The target is an ArsR family transcriptional regulator from Bacteroidota.

Target sequence: MNKDIEIEFSEKAEIFKALAHPTRLFIIHAVKDKIMLVKELTKLVGIDISTMSKHLDILKRHKIIEGKRNKNFIYYRLAIPCVLDFMSCAMKVISKK

Starting minibinder sequence: SKAALILAVAMDIPEFPKEPKKIFEEGLKTGDAEATAKAMVEAMRKELEKKRPDVVKEISPDVEKELIDMLATMFGFLFALAKAASDSSNG

Backbone model:
Amino acid sequence: MNKDIEIEFSEKAEIFKALAHPTRLFIIHAVKDKIMLVKELTKLVGIDISTMSKHLDILKRHKIIEGKRNKNFIYYRLAIPCVLDFMSCAMKVISKK
Amino acid sequence: SKAALILAVAMDIPEFPKEPKKIFEEGLKTGDAEATAKAMVEAMRKELEKKRPDVVKEISPDVEKELIDMLATMFGFLFALAKAASDSSNG
């Protein structure tokens, strides 16, 4: 692969790779229009905490979501507007009525 | 990965066609995420052959399968959301 293509498209490619997992897509959908406590999100997704932590790390590392600490609680929210645009476009087609 | 880079390049093509909307809409009717992904990769390949031949030559059979798998994962999630919305919002 040409290095200029890798330099220009690498960040977008990593976002698509992060989006290509059903659990991560569900996490993004859950936090797209609200902030959630990590334990509420884990309960909603219904997976073990270790696996959940790995998915959250992947999404955080690529700045798709961000975590914020408030005393004893960690909150997550969507950090990339273009992911919202992609999901909003698809949902308009799905939920038109 | 090379598949992710190719997808990123394809999504950046200006006026990349109205055909993907039709492919996605047909997929919503069938619920077949893999068939929808295969059709989408074929549409991508045709457009890349015209506009980015340097990229299309990087699509080996292994890379093509990875592209299909990535898109099928995304479409499978979207089709599941559509089904859940249809089933519950009609209540």

Every structure and outcome here is a computed prediction, not a laboratory measurement.

What happens if we swap the binder's phenylalanine 75 to valine, at a helix 5 position with no steady target contact? The swap is predicted to be advantageous, and this design becomes the current lead. Val75 makes no steady contact either, but binder Asp12 no longer sits near the target's like-charged Glu8, so the benefit may be indirect.

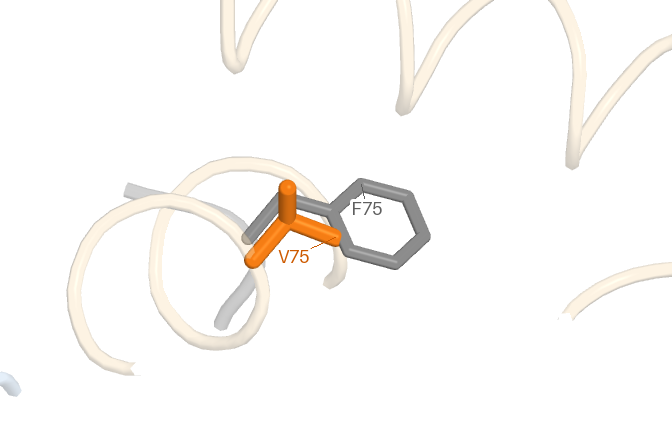
Phenylalanine 75 to valine, old side chain gray and new orange; target residues, blue in close-ups, are too distant to appear. The close-ups each come from a single predicted structure, whose polar contacts are dashed; the text counts only contacts that most of the models share.

What about valine 56 to glycine in helix 4, which has no steady contact, with leucine 78 to glutamine in helix 5, where leucine rests on target Phe86 and Ala90? The pair is expected to help and is carried forward. Gln78 hydrogen-bonds to the backbone of target Leu84, while binder Ser1 and Pro20 reach target Lys17 and Met87. That bond may outweigh packing lost at binder Met74 and Ala82, though neither swap is isolated.

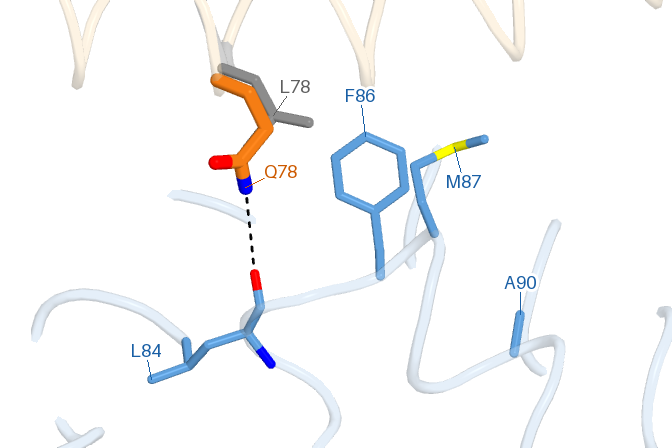
Leucine 78 to glutamine, with target Leu84, Phe86, Met87 and Ala90.

In helix 1, binder Asp12 touches target Phe9 and forms a salt bridge with Lys12; in helix 5, Phe77 lies against target Leu25, Phe26 and His29. What follows from aspartate 12 to isoleucine with phenylalanine 77 to valine? This is predicted to be very damaging. No reliable binding arrangement emerges, plausibly because a charge pair and a broad aromatic contact vanish together.

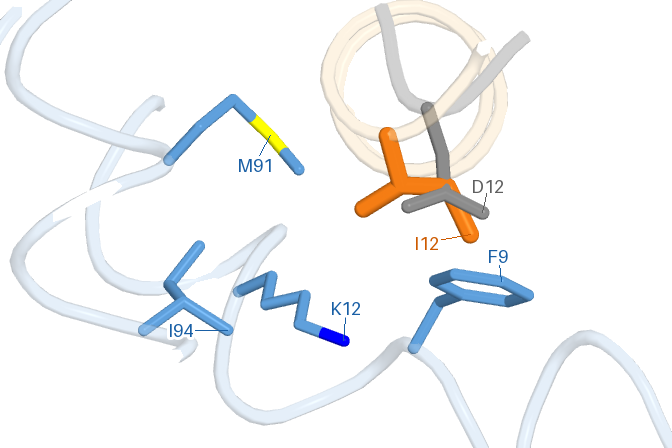
Aspartate 12 to isoleucine, with target Phe9, Lys12, Met91 and Ile94.

Does lysine 21 to arginine matter, at a helix 2 position lacking steady contact? It is predicted to be tolerated, without gain, so the current lead stays. Arg21 only grazes target Met87 and Ser88, and binder Pro20 loses its contact with Met87.

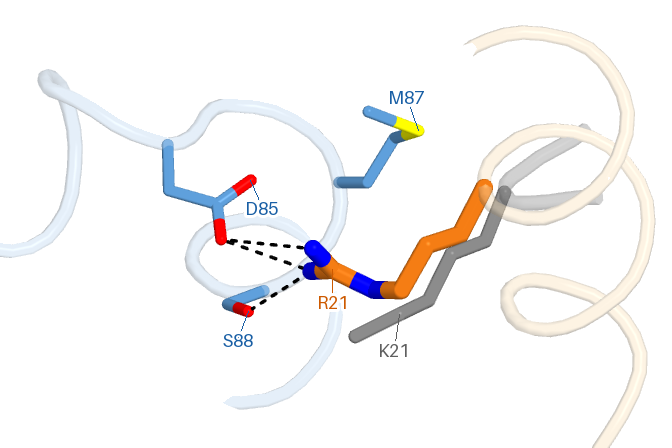
Lysine 21 to arginine, with target Asp85, Met87 and Ser88.

How do aspartate 12 to alanine and phenylalanine 77 to isoleucine fare, replacing that same salt bridge and aromatic contact? They are expected to hurt badly. Ala12 keeps target Phe9 but cannot pair with Lys12, and Ile77 meets target Pro22 and Leu25 but misses Phe26 and His29. Either loss could be responsible.

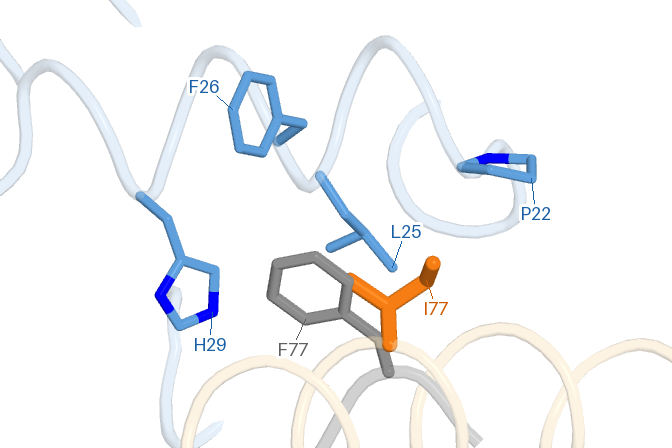
Phenylalanine 77 to isoleucine, with target Pro22, Leu25, Phe26 and His29.

The binder's terminal Ser1 touches target Lys17, and Ile6 in helix 1 touches target Met1. What of serine 1 to glutamate with isoleucine 6 to methionine? The combination is predicted to be damaging. Met6 keeps its partner, but Glu1 makes no steady contact despite its complementary charge, which may explain the cost.

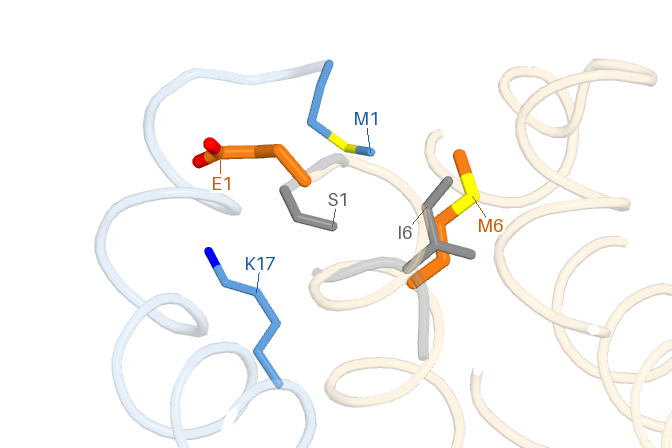
Serine 1 to glutamate and isoleucine 6 to methionine, with target Met1 and Lys17.

Binder Leu7 and Val9 in helix 1 touch target Phe16 and Phe9 respectively, while Thr73 in helix 5 meets target Ala20, His21 and Pro22. What if we swap leucine 7 to valine, valine 9 to isoleucine and threonine 73 to tryptophan? These are expected to hurt greatly, and the binder cannot be placed with confidence. Tryptophan may be too bulky there, although the other swaps could contribute.

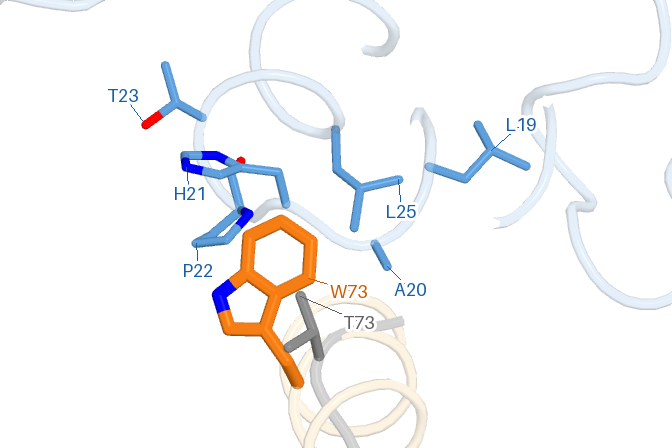
Threonine 73 to tryptophan, overlaid on the current lead's pose, near target Ala20, His21 and Pro22.

And alanine 8 to glutamate, where helix 1 nestles among target Phe9, Lys12, Ala13 and Phe16? This alone is predicted to be severely damaging. No convincing complex forms, probably because a space suited to a methyl group cannot bury a longer, charged side chain.

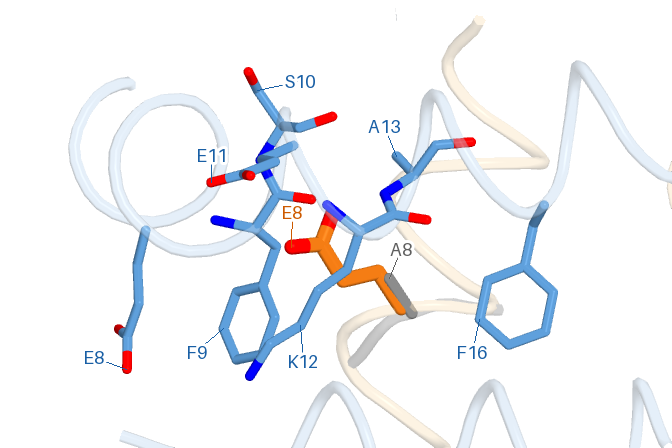
Alanine 8 to glutamate, overlaid on the current lead's pose, near target Phe9, Lys12, Ala13 and Phe16.

Binder Val75 now brushes target Phe86, and Gln78 bonds to target Leu84. What comes of returning valine 75 to phenylalanine and glutamine 78 to leucine? The reversal is expected to hurt a great deal. Leu78 regains target Phe86 and Ala90 but lacks the hydrogen bond, suggesting that extra hydrophobic contact cannot replace what Val75 and Gln78 provide together.

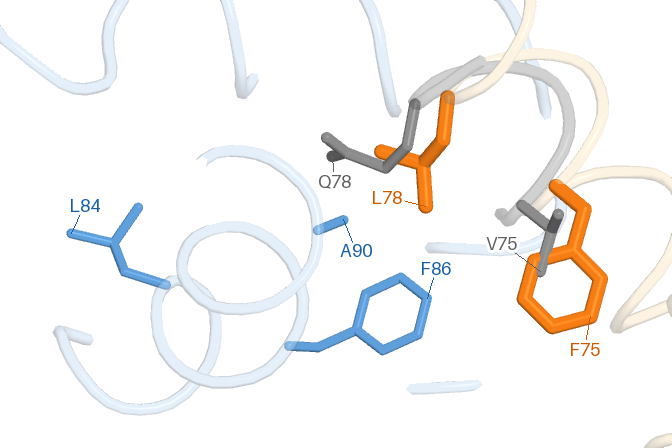
Glutamine 78 to leucine and valine 75 to phenylalanine, with target Leu84, Phe86 and Ala90.

What if glutamine 78 to proline comes with proline 17 to arginine in helix 2 and alanine 80 to glycine in helix 5, two positions without steady contacts? The set is predicted to be damaging. Pro78 loses the backbone bond and merely skims target Ala90, as Arg17 does target Asp85. Proline and glycine may also destabilize helix 5.

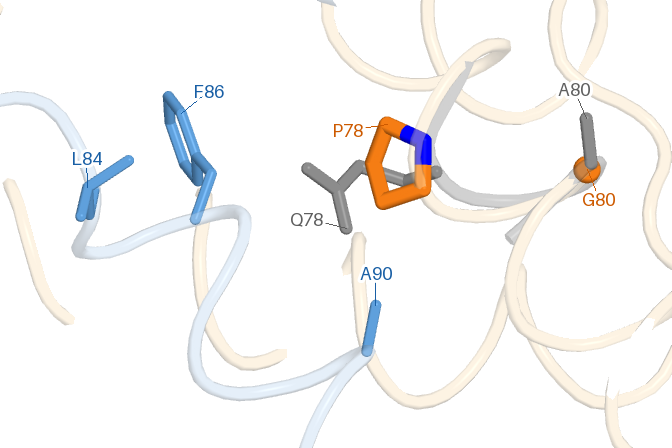
Glutamine 78 to proline and alanine 80 to glycine, with target Leu84, Phe86 and Ala90.

How about leucine 7 to arginine, glutamate 58 to alanine in helix 4, and threonine 73 to glutamate, which respectively touch target Phe16, Met1 and the stretch from Ala20 to Pro22? Together they are expected to hurt severely. The design finds no dependable pose, perhaps because charges now face largely nonpolar surfaces.

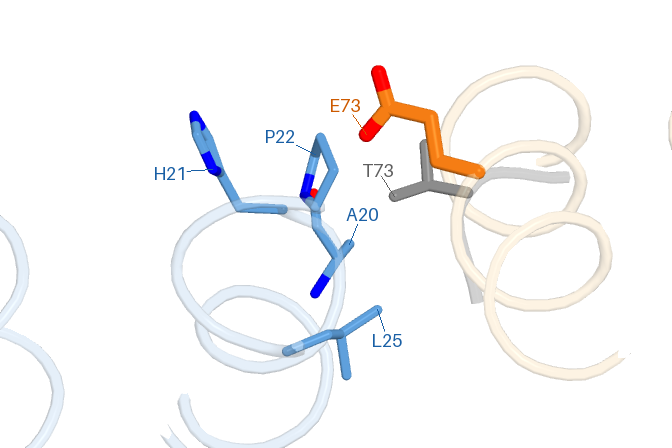
Threonine 73 to glutamate, overlaid on the current lead's pose, near target Ala20, His21, Pro22 and Leu25.

Binder Val55 in helix 4 lightly touches target Ile5. Where does valine 55 to alanine take us, alongside valine 75 to alanine and glutamine 78 to lysine, beside target Phe86 and Leu84? The swaps are predicted to be damaging. None of the new residues holds a steady contact, and the missing backbone bond is again a plausible cause.

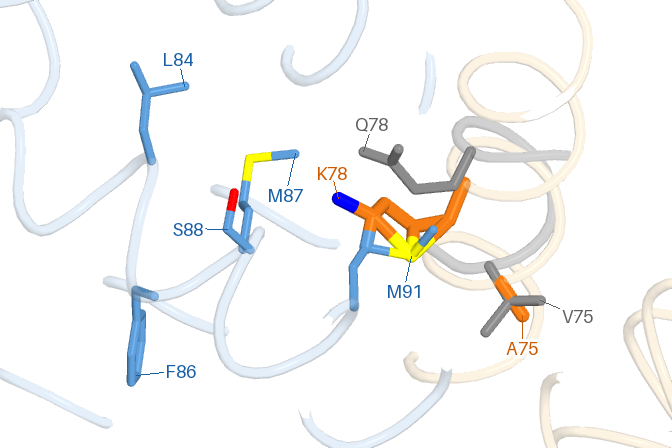
Glutamine 78 to lysine and valine 75 to alanine, with target Leu84, Phe86 and Met87.

What does alanine 4 to threonine do, where helix 1 meets target Ala13 and Lys17? It is expected to hurt. Thr4 keeps both partners, but binder Ser1 loses target Lys17 and binder Met70 loses target Phe16, so the branched side chain may nudge the binder out of position.

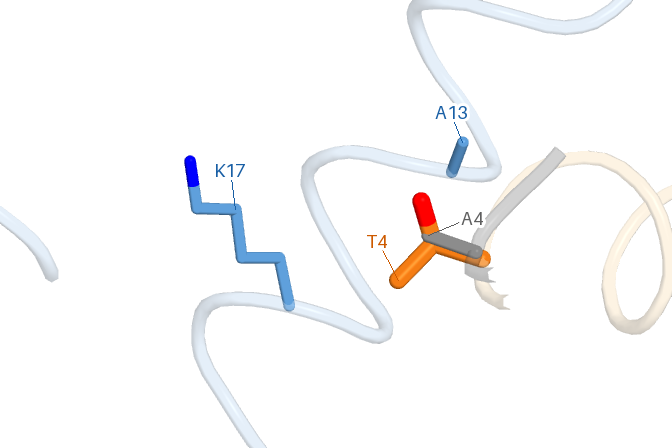
Alanine 4 to threonine, with target Ala13 and Lys17.

Binder Leu7 and Met11 in helix 1 share target Phe16, and Met11 also reaches target Met91. What about leucine 7 to phenylalanine and methionine 11 to tyrosine, plus serine 1 to aspartate beside target Lys17? This is predicted to be damaging, even though Asp1 forms a salt bridge with Lys17. Both rings touch Phe16, but Tyr11 misses Met91; rigid aromatics may fit this surface less well.

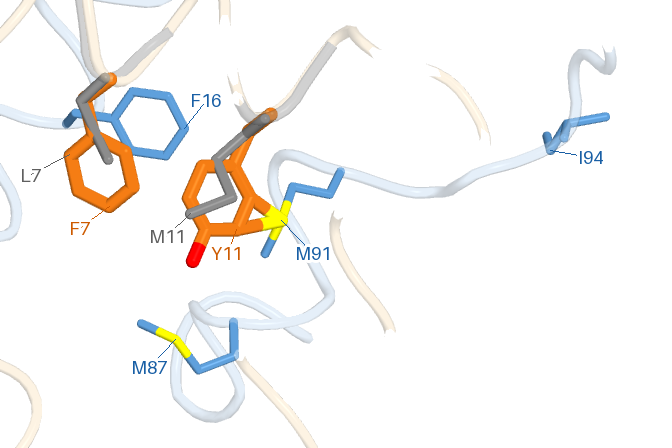
Methionine 11 to tyrosine and leucine 7 to phenylalanine, with target Phe16, Met87, Met91 and Ile94.

In helix 5, binder Met70 covers target Phe16 and Ala20. How does methionine 70 to leucine fare with phenylalanine 77 to tyrosine, against target Leu25, Phe26 and His29? The pair is expected to hurt. Tyr77 keeps those partners, while Leu70 loses Phe16, which binder Met74 picks up. Leucine's shorter reach or tyrosine's hydroxyl could be the cause.

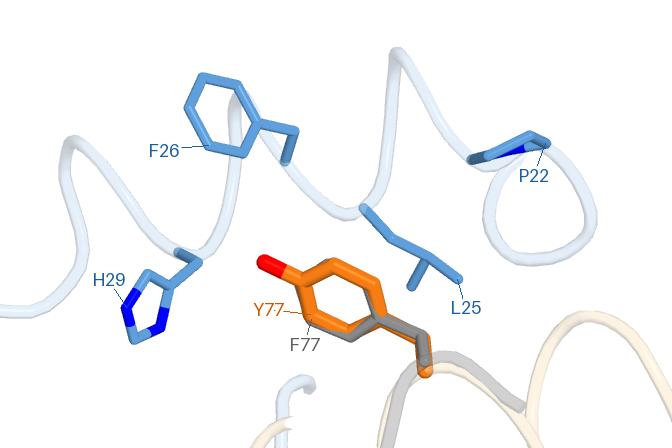
Phenylalanine 77 to tyrosine, with target Pro22, Leu25, Phe26 and His29.

In helix 2, binder Pro20 rests on target Met87 and Lys21 has no steady partner; the binder's loop residue Arg52 grazes target Ile5 and Phe9. What about proline 20 to alanine, lysine 21 to arginine and arginine 52 to tyrosine? These are predicted to be advantageous, and the design becomes the current lead. Arg21 forms a salt bridge with target Asp85, Tyr52 settles against Ile5, and binder Phe24 joins Ala20 on Met87. Arg21 alone brought no gain, so it may need the other swaps, or they may supply the benefit themselves.

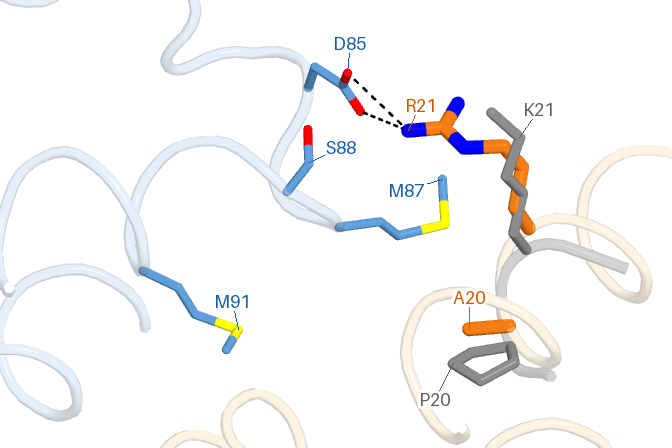
Lysine 21 to arginine and proline 20 to alanine, with target Asp85, Met87, Ser88 and Met91.

Binder Met40 in helix 3 and Val55 just reach target Met87 and Ile5, respectively. What if methionine 40 to isoleucine and valine 55 to phenylalanine accompany methionine 70 to glycine, over target Phe16 and Ala20? The result is predicted to be highly damaging. Ile40 loses contact, Phe55 meets target Met1, and Gly70 scarcely reaches Ala20. Glycine may leave a cavity and loosen the helix, though its effect is not isolated.

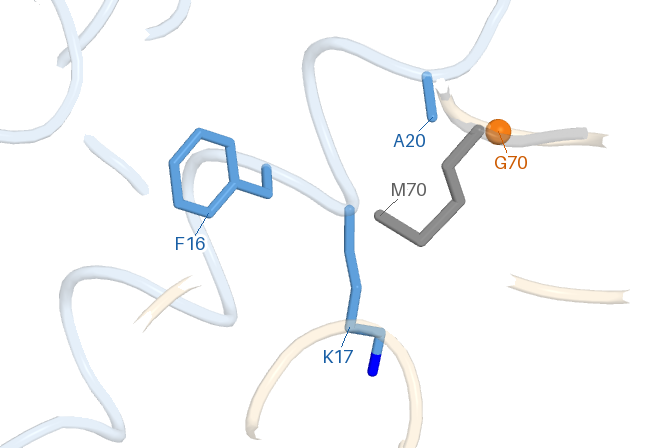
Methionine 70 to glycine, with target Phe16, Lys17 and Ala20.

Binder Ser1 now only brushes target Lys17, Glu58 has no steady contact, and Met74 in helix 5 spans target Leu19 and Phe86. What follows from serine 1 to leucine, glutamate 58 to leucine and methionine 74 to valine? They are expected to hurt sharply. Leu1 has no steady partner, Leu58 touches target Met1, and Val74 keeps only Phe86, perhaps being too short to fill the space.

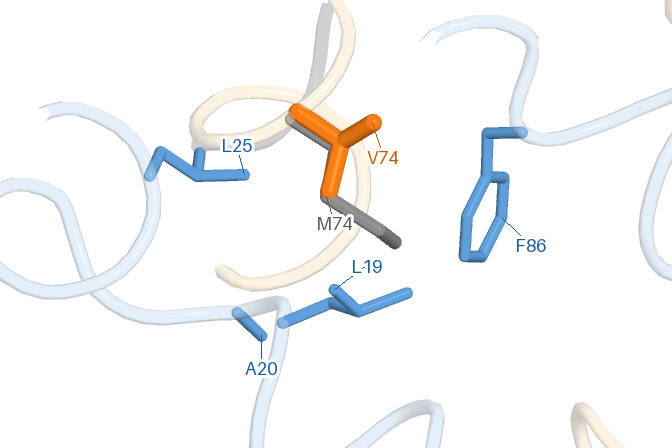
Methionine 74 to valine, with target Leu19, Ala20, Leu25 and Phe86.

Does alanine 39 to asparagine matter, at a helix 3 position without steady target contact? It is predicted to be tolerated, with little change, and is not kept. Binder Phe77 gains target Leu84, but Asn39 stays out of the interface, which probably explains the indifference.

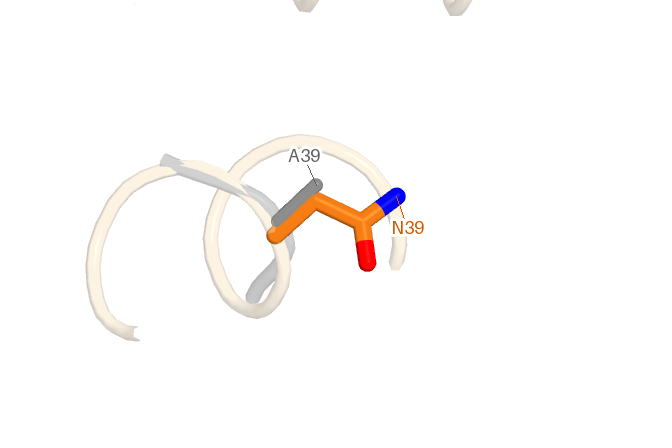
Alanine 39 to asparagine, with no target residue close enough to draw.

The best design therefore combines phenylalanine 75 to valine, valine 56 to glycine, leucine 78 to glutamine, proline 20 to alanine, lysine 21 to arginine and arginine 52 to tyrosine. It is predicted to be far better than the start, with a confidently modelled interface.

Final sequence: SKAALILAVAMDIPEFPKEARKIFEEGLKTGDAEATAKAMVEAMRKELEKKYPDVGKEISPDVEKELIDMLATMVGFQFALAKAASDSSNG

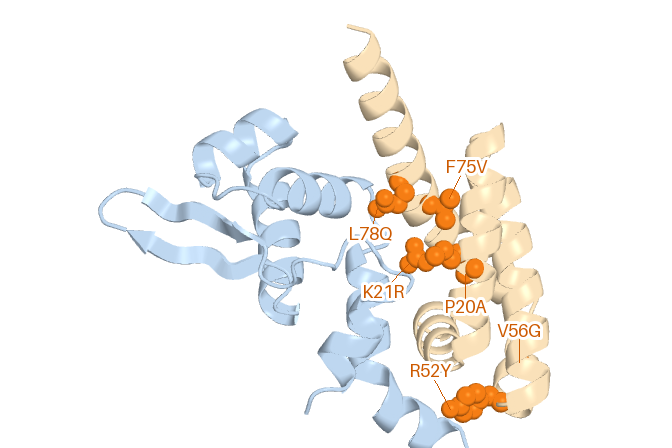
The final complex, target pale blue and binder pale orange, with side chains that differ from the start as orange spheres.

So what does this target want? The predictions favor a mostly nonpolar face built from binder helices 1 and 5. On helix 1, they favor small alanines at 4 and 8, aliphatic side chains at 5, 7, 9 and 11 around target Phe9 and Phe16, and Asp12 opposite target Lys12. On helix 5, they favor flexible methionines at 70 and 74, compact Thr73, Phe77 against target Leu25, Phe26 and His29, and Gln78 bonding to the target's Leu84 backbone. At the edges, binder Ala20, Arg21 and Tyr52 are favored as a group, meeting target Met87, Asp85 and Ile5.

The clearest things to avoid are larger side chains at binder positions 4 and 8, especially a charged one at 8. Less certainly, because those swaps came in groups, the predictions disfavor bulk or charge at 73, shortening 70, 74 or 77, and giving up the polar contacts at 12 and 78.